The target was a bacterial non-specific protein-tyrosine kinase.

Target sequence: MRKNNSRSLVRKEETKDIGTILIEAGKLTPSELEKIIEFQKRYNLLFGEAAVKLHFLKEEDVTWALAVQFSYPYLKKGENTISKEVIAIHEPFSPQVETIRTIRSEMVLSGVGSKIKTIAVISPDDGEGKTFVSSNLAAVFAQLGSKTMLMDINFRRPRIHEIFNLRNNCGLSSLIIRRADLSQAVQFRLIPSLHIMPSGPKPPNPVELLGWQETRELISSIKNLYDVVIIDTPSFLKSGDALLISNLSDAVIIVVAKGYTKVDSFGQVKKQLDSSGVRIIGSLINETGKKDKKIVNGLSSWQVKRLLRWRGFKRQRWLSS

Starting binder sequence: MKKVQITEDVYAEQDENGEWYINPVPSESGLILLFSEARGIFIDQFSLDKENDSLIVTLRKKK

All structures and effects on binding described here were computed, and none was measured in an experiment.

The first candidate carried I to T at position 32, and its predicted interaction with the target was favored. Both residues, in binder strand 4, made a backbone hydrogen bond with target I285. The pose shifted: binder E37 gained a hydrogen bond to target S110, while binder I22 lost its contacts with target V256 and G259. Threonine keeps the branched shape that suits a strand, so the benefit may have come from repositioning. This candidate became the reference, the design on which further substitutions were made and judged.

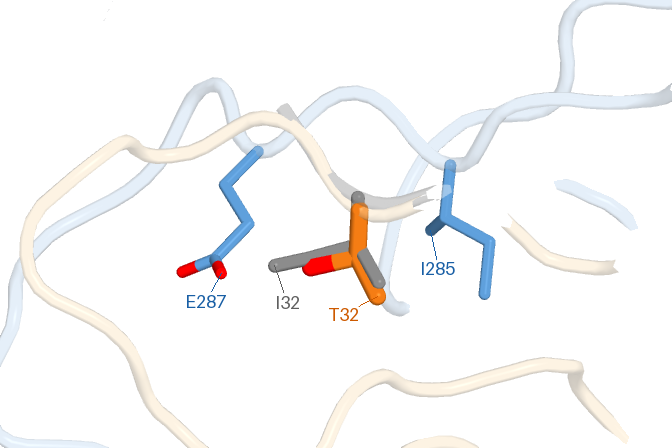
I to T at position 32, with the old side chain in gray, the new in orange, and target I285 and E287 in blue. Dashes in these pictures mark polar contacts in a single prediction; the description keeps to bonds found in a majority of the models.

For L to V at position 33, the computed effect on binding was favorable. Leucine in strand 4 had only grazed target I103, E106, S283 and L284, whereas valine packed against I103. Binder F35 also gained contact with target F266. A compact hydrophobic side chain probably fitted better beside the helix bearing target I103, and the candidate became the reference.

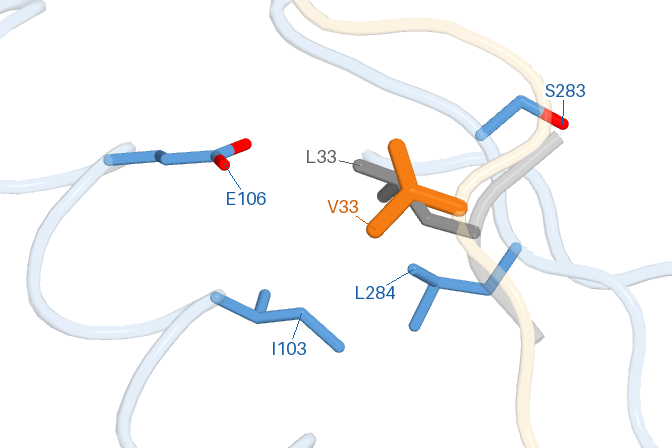
L to V at position 33, with target I103, E106, S283 and L284.

With E to L at position 13, predicted affinity held steady. Neither side chain at this strand 2 site made lasting contact with the target, so the added hydrophobic surface had no evident partner. The reference was unchanged.

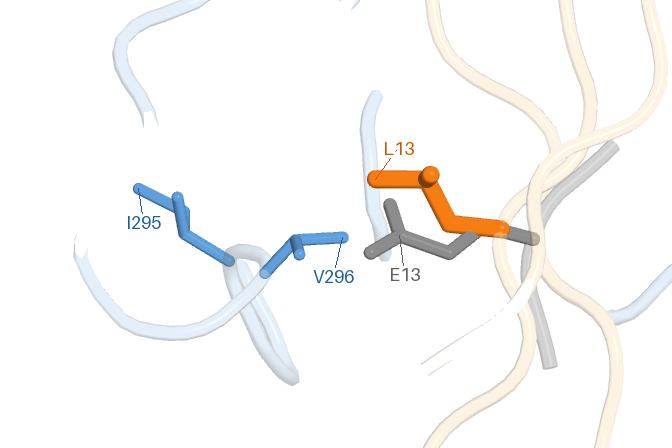
E to L at position 13, with target I295 and V296.

Under L to Y at position 59, the modeled interaction was disfavored. Neither residue engaged the target from strand 6, but the pose moved and binder F35 lost its packing against target F266. The larger ring may have disturbed the binder's own packing. Leucine was kept.

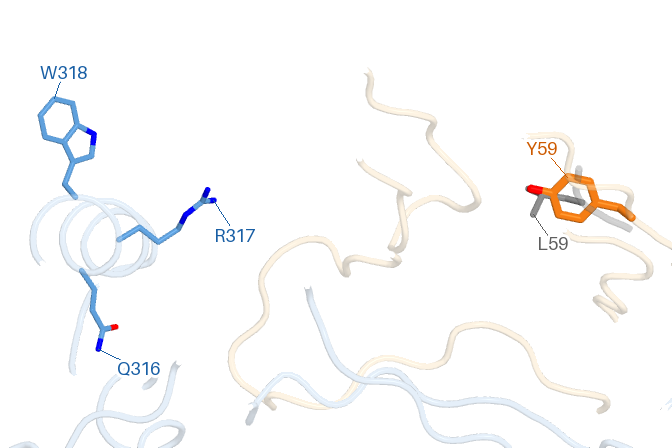
L to Y at position 59, with target Q316, R317 and W318.

The predicted effect of K to Y at position 2 was unfavorable. This strand 1 position had no stable target contact before or after. As the pose shifted, binder E19 came near the similarly charged target D264, and binder F35 parted from target F266. These indirect changes may explain the decline, and the substitution was dropped.

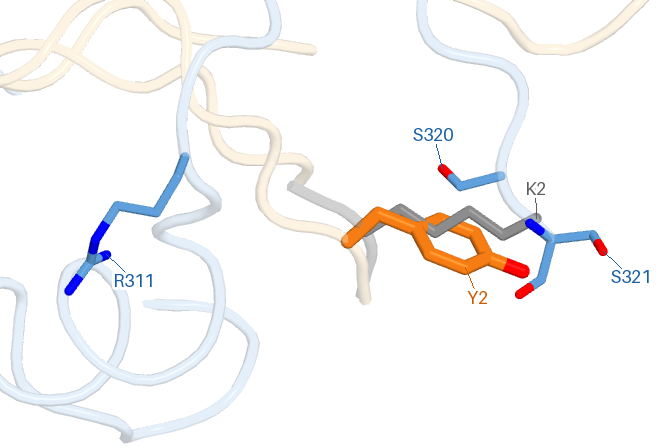
K to Y at position 2, with target R311, S320 and S321.

The next candidate combined V to F at position 10 with R to V at position 60, and its predicted affinity fell. Binder V10, in strand 2, had packed against target I285, a contact that phenylalanine did not maintain. Binder R60, in strand 6, had merely brushed target S321, and its replacement found no steady partner. In the shifted pose, binder L34 also lost contact with target F266. Excess bulk at position 10 was a plausible cause, but neither substitution was tested alone. Neither was retained.

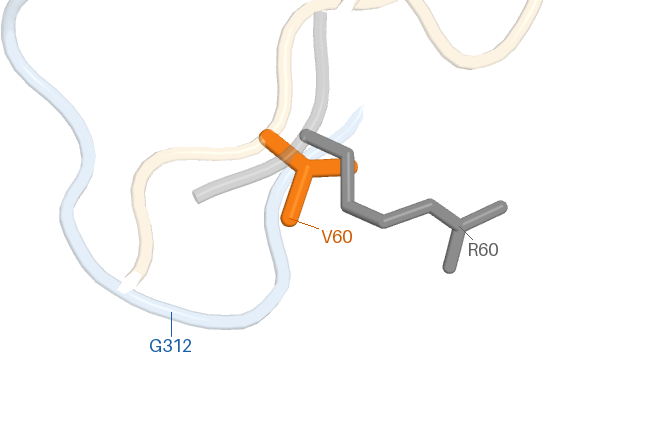
R to V at position 60, with target G312.

Under V to N at position 33 together with K to R at position 63, the predicted interaction was strongly disfavored. Binder V33 had rested against target I103, while the terminal K63 had no lasting contact. The new candidate could not be placed reliably on the target. A polar amide at a hydrophobic strand site seemed a likelier cause than an exchange of positive residues at the chain's end, although the pairing left this unproven. Both substitutions were discarded.

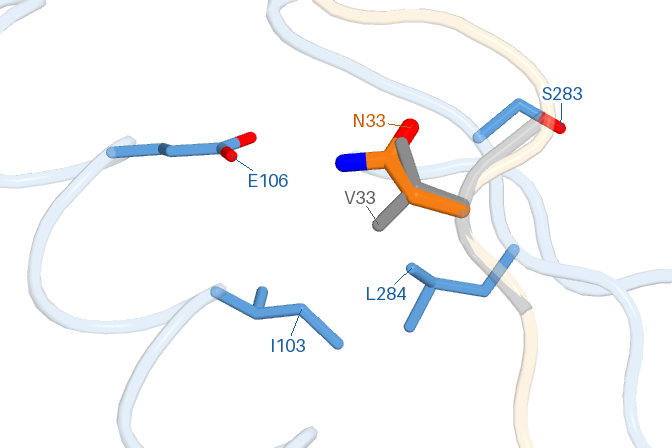
V to N at position 33, overlaid on the reference pose, with target I103, E106, S283 and L284.

For I to N at position 6, the computed effect on binding was highly unfavorable. Isoleucine in strand 1 had made no steady target contact, yet its replacement left no dependable binding pose. Interface contacts did not explain this; the isoleucine may have supported the binder's fold. The reference stood.

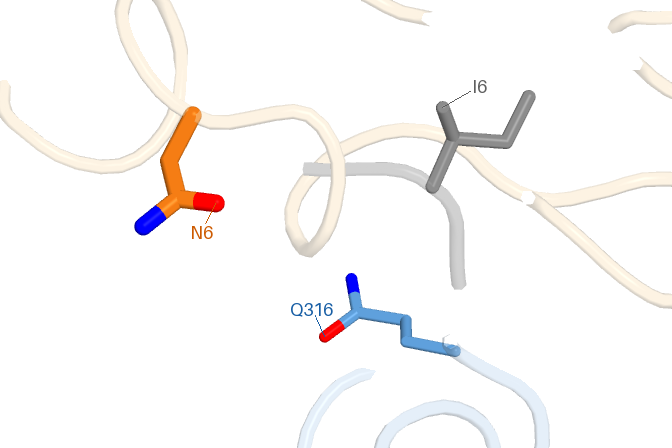
I to N at position 6, overlaid on the reference pose, with target Q316.

When the binder was modified by W to F at position 20, its expected affinity fell. Both aromatic residues, in strand 3, packed against target V263 and hydrogen bonded to its backbone. Nearby, binder Y21 lost contact with target T261, but binder I22 regained target V256 and G259, so the contacts gave no clear explanation. Tryptophan, whose larger ring may have buried more surface, was kept.

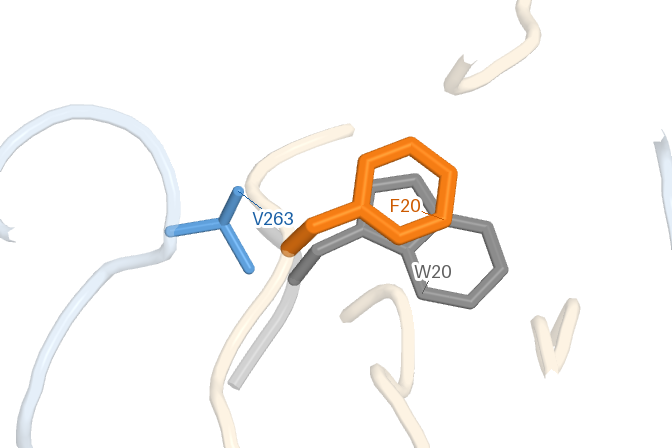
W to F at position 20, with target V263.

Under I to V at position 41, the modeled interaction was essentially unaffected. Valine in strand 5 packed against target W318, where isoleucine had lacked a steady partner. The new contact brought no evident advantage, and the reference remained as it was.

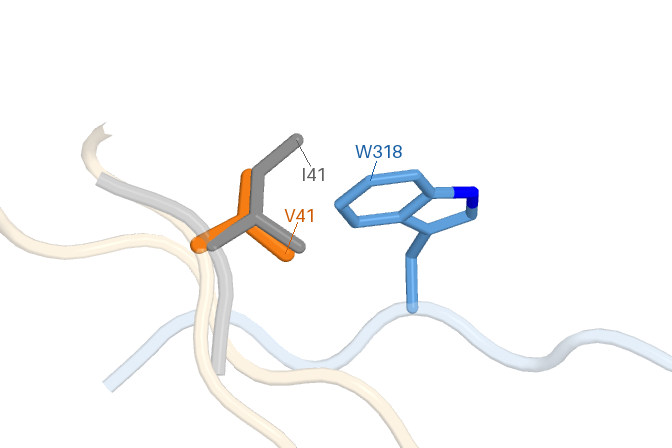
I to V at position 41, with target W318.

The joint effect of P to A at position 24 and F to L at position 46 was predicted to be favorable. In strand 3, proline had contacted target K258, I285 and E287, of which alanine kept only I285. In strand 5, leucine preserved phenylalanine's packing against target V263 and F266. The pose shifted, and binder I22 recovered its packing with target V256 and its backbone bond with G259, while binder S27 gained a hydrogen bond to target E287. Among the losses was the contact of binder V33 with target I103. Smaller residues may have let the strands settle more comfortably, though neither substitution could be credited alone. Both entered the reference.

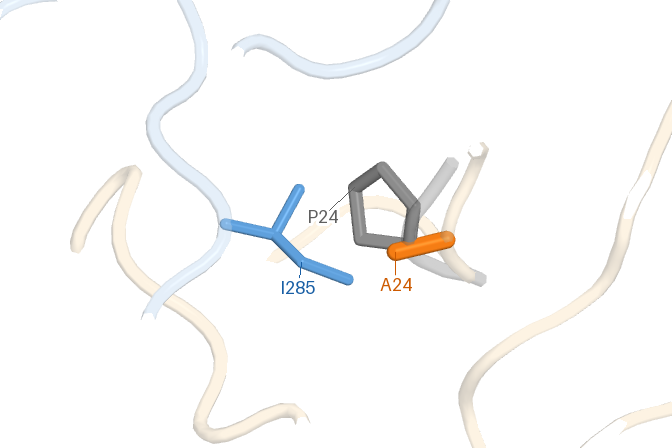
P to A at position 24, with target I285.

With V to Q at position 57, computed affinity stayed about level. Neither residue made persistent target contact from strand 6. Elsewhere, binder F35 gained packing with target F266 and binder A38 lost it with target L109, changes that may have offset each other. The substitution was not carried forward.

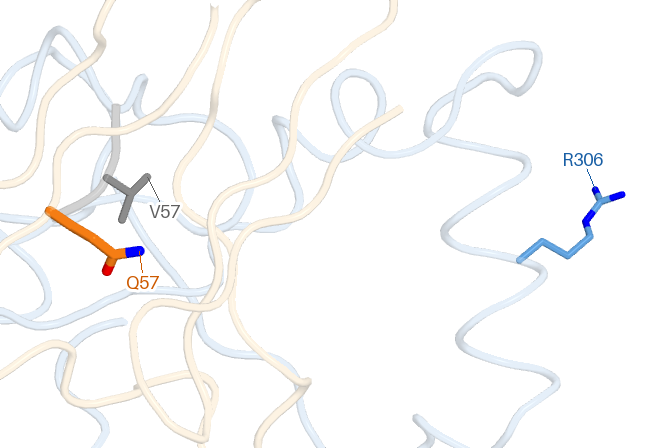
V to Q at position 57, with target R306.

Under K to Q at position 63, predicted binding was much the same. The pose moved, but neither terminal residue held on to the target, suggesting that the charge there mattered little. Lysine remained in the reference.

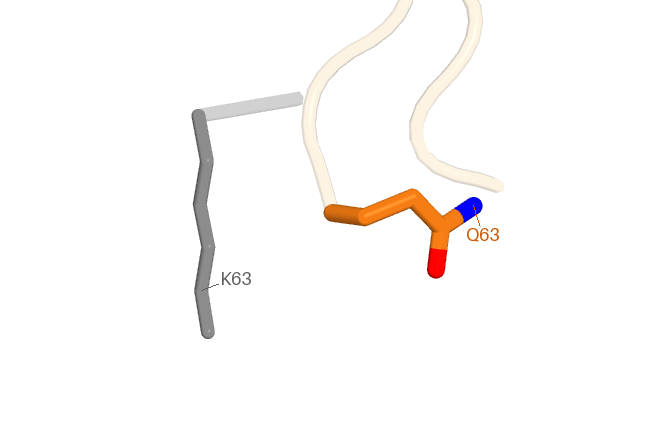
K to Q at position 63, with no target residue near enough to be drawn.

For L to V at position 48, the modeled effect on binding was favorable. Leucine in strand 5 had only skimmed target V263, whereas valine packed against both V263 and D264. Binder E28 lost contact with target P95. As at position 33, a shorter side chain suited to a strand apparently sat better against a target helix. This candidate became the reference.

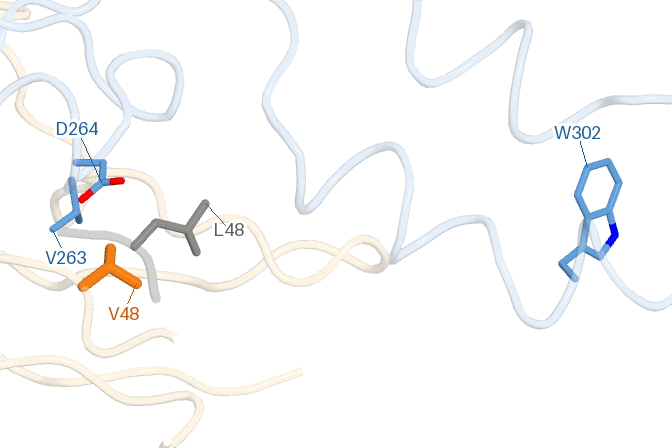
L to V at position 48, with target V263, D264 and W302.

With L to T at position 31, predicted affinity fell. Leucine in strand 4 had packed against target I100 and N286, while threonine offered a hydrogen bond to N286 instead. The shifted pose brought binder S29 to target Q96 and binder V33 back to target I103, but these gains apparently did not repay the lost hydrophobic packing. Leucine was retained.

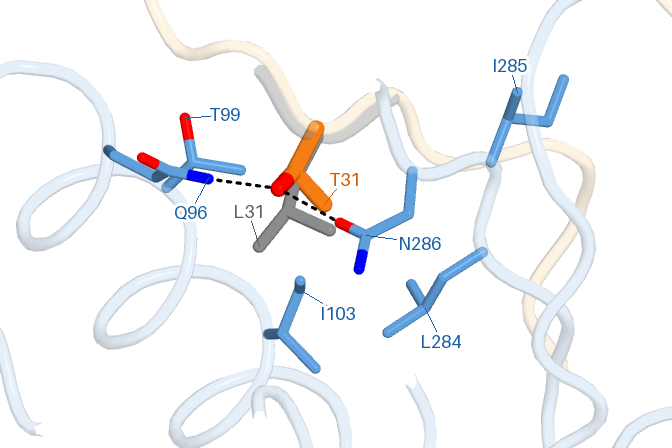
L to T at position 31, with target Q96, T99, I103, L284, I285 and N286.

The best design therefore carried I to T at position 32, L to V at positions 33 and 48, P to A at position 24, and F to L at position 46. Its predicted binding was far better than that of the starting binder, and its interface was modeled with confidence.

Final binder sequence: MKKVQITEDVYAEQDENGEWYINAVPSESGLTVLFSEARGIFIDQLSVDKENDSLIVTLRKKK

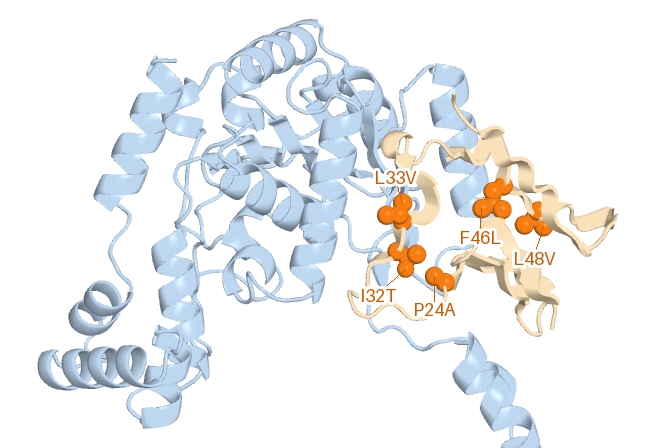
The final complex, with the target in pale blue, the binder in pale orange, and side chains that differ from the start as orange spheres.

The predictions favored a binder that joined this target through its backbone: positions 30, 32, 34, 35 and 37 bonded along target I281 to E287, and positions 20 and 22 along target G259 to V263. Hydrophobic side chains accompanied these bonds, with binder V10, W20, I22, A24, L34, L46 and V48 together covering target V263, F266 and I285, and binder L31 meeting target I100. Binder E37 and R39 formed salt bridges with target R279 and E106, respectively, although neither position was varied.

The preferred side chains were compact, branched ones at binder positions 32, 33 and 48, alanine at 24 together with leucine at 46, tryptophan over phenylalanine at 20, and leucine over threonine at 31. The predictions argued against asparagine at position 6 and tyrosine at 2 or 59, even though those sites lacked steady target contacts. Less certainly, because each came with another substitution, they also argued against phenylalanine at 10 and asparagine at 33.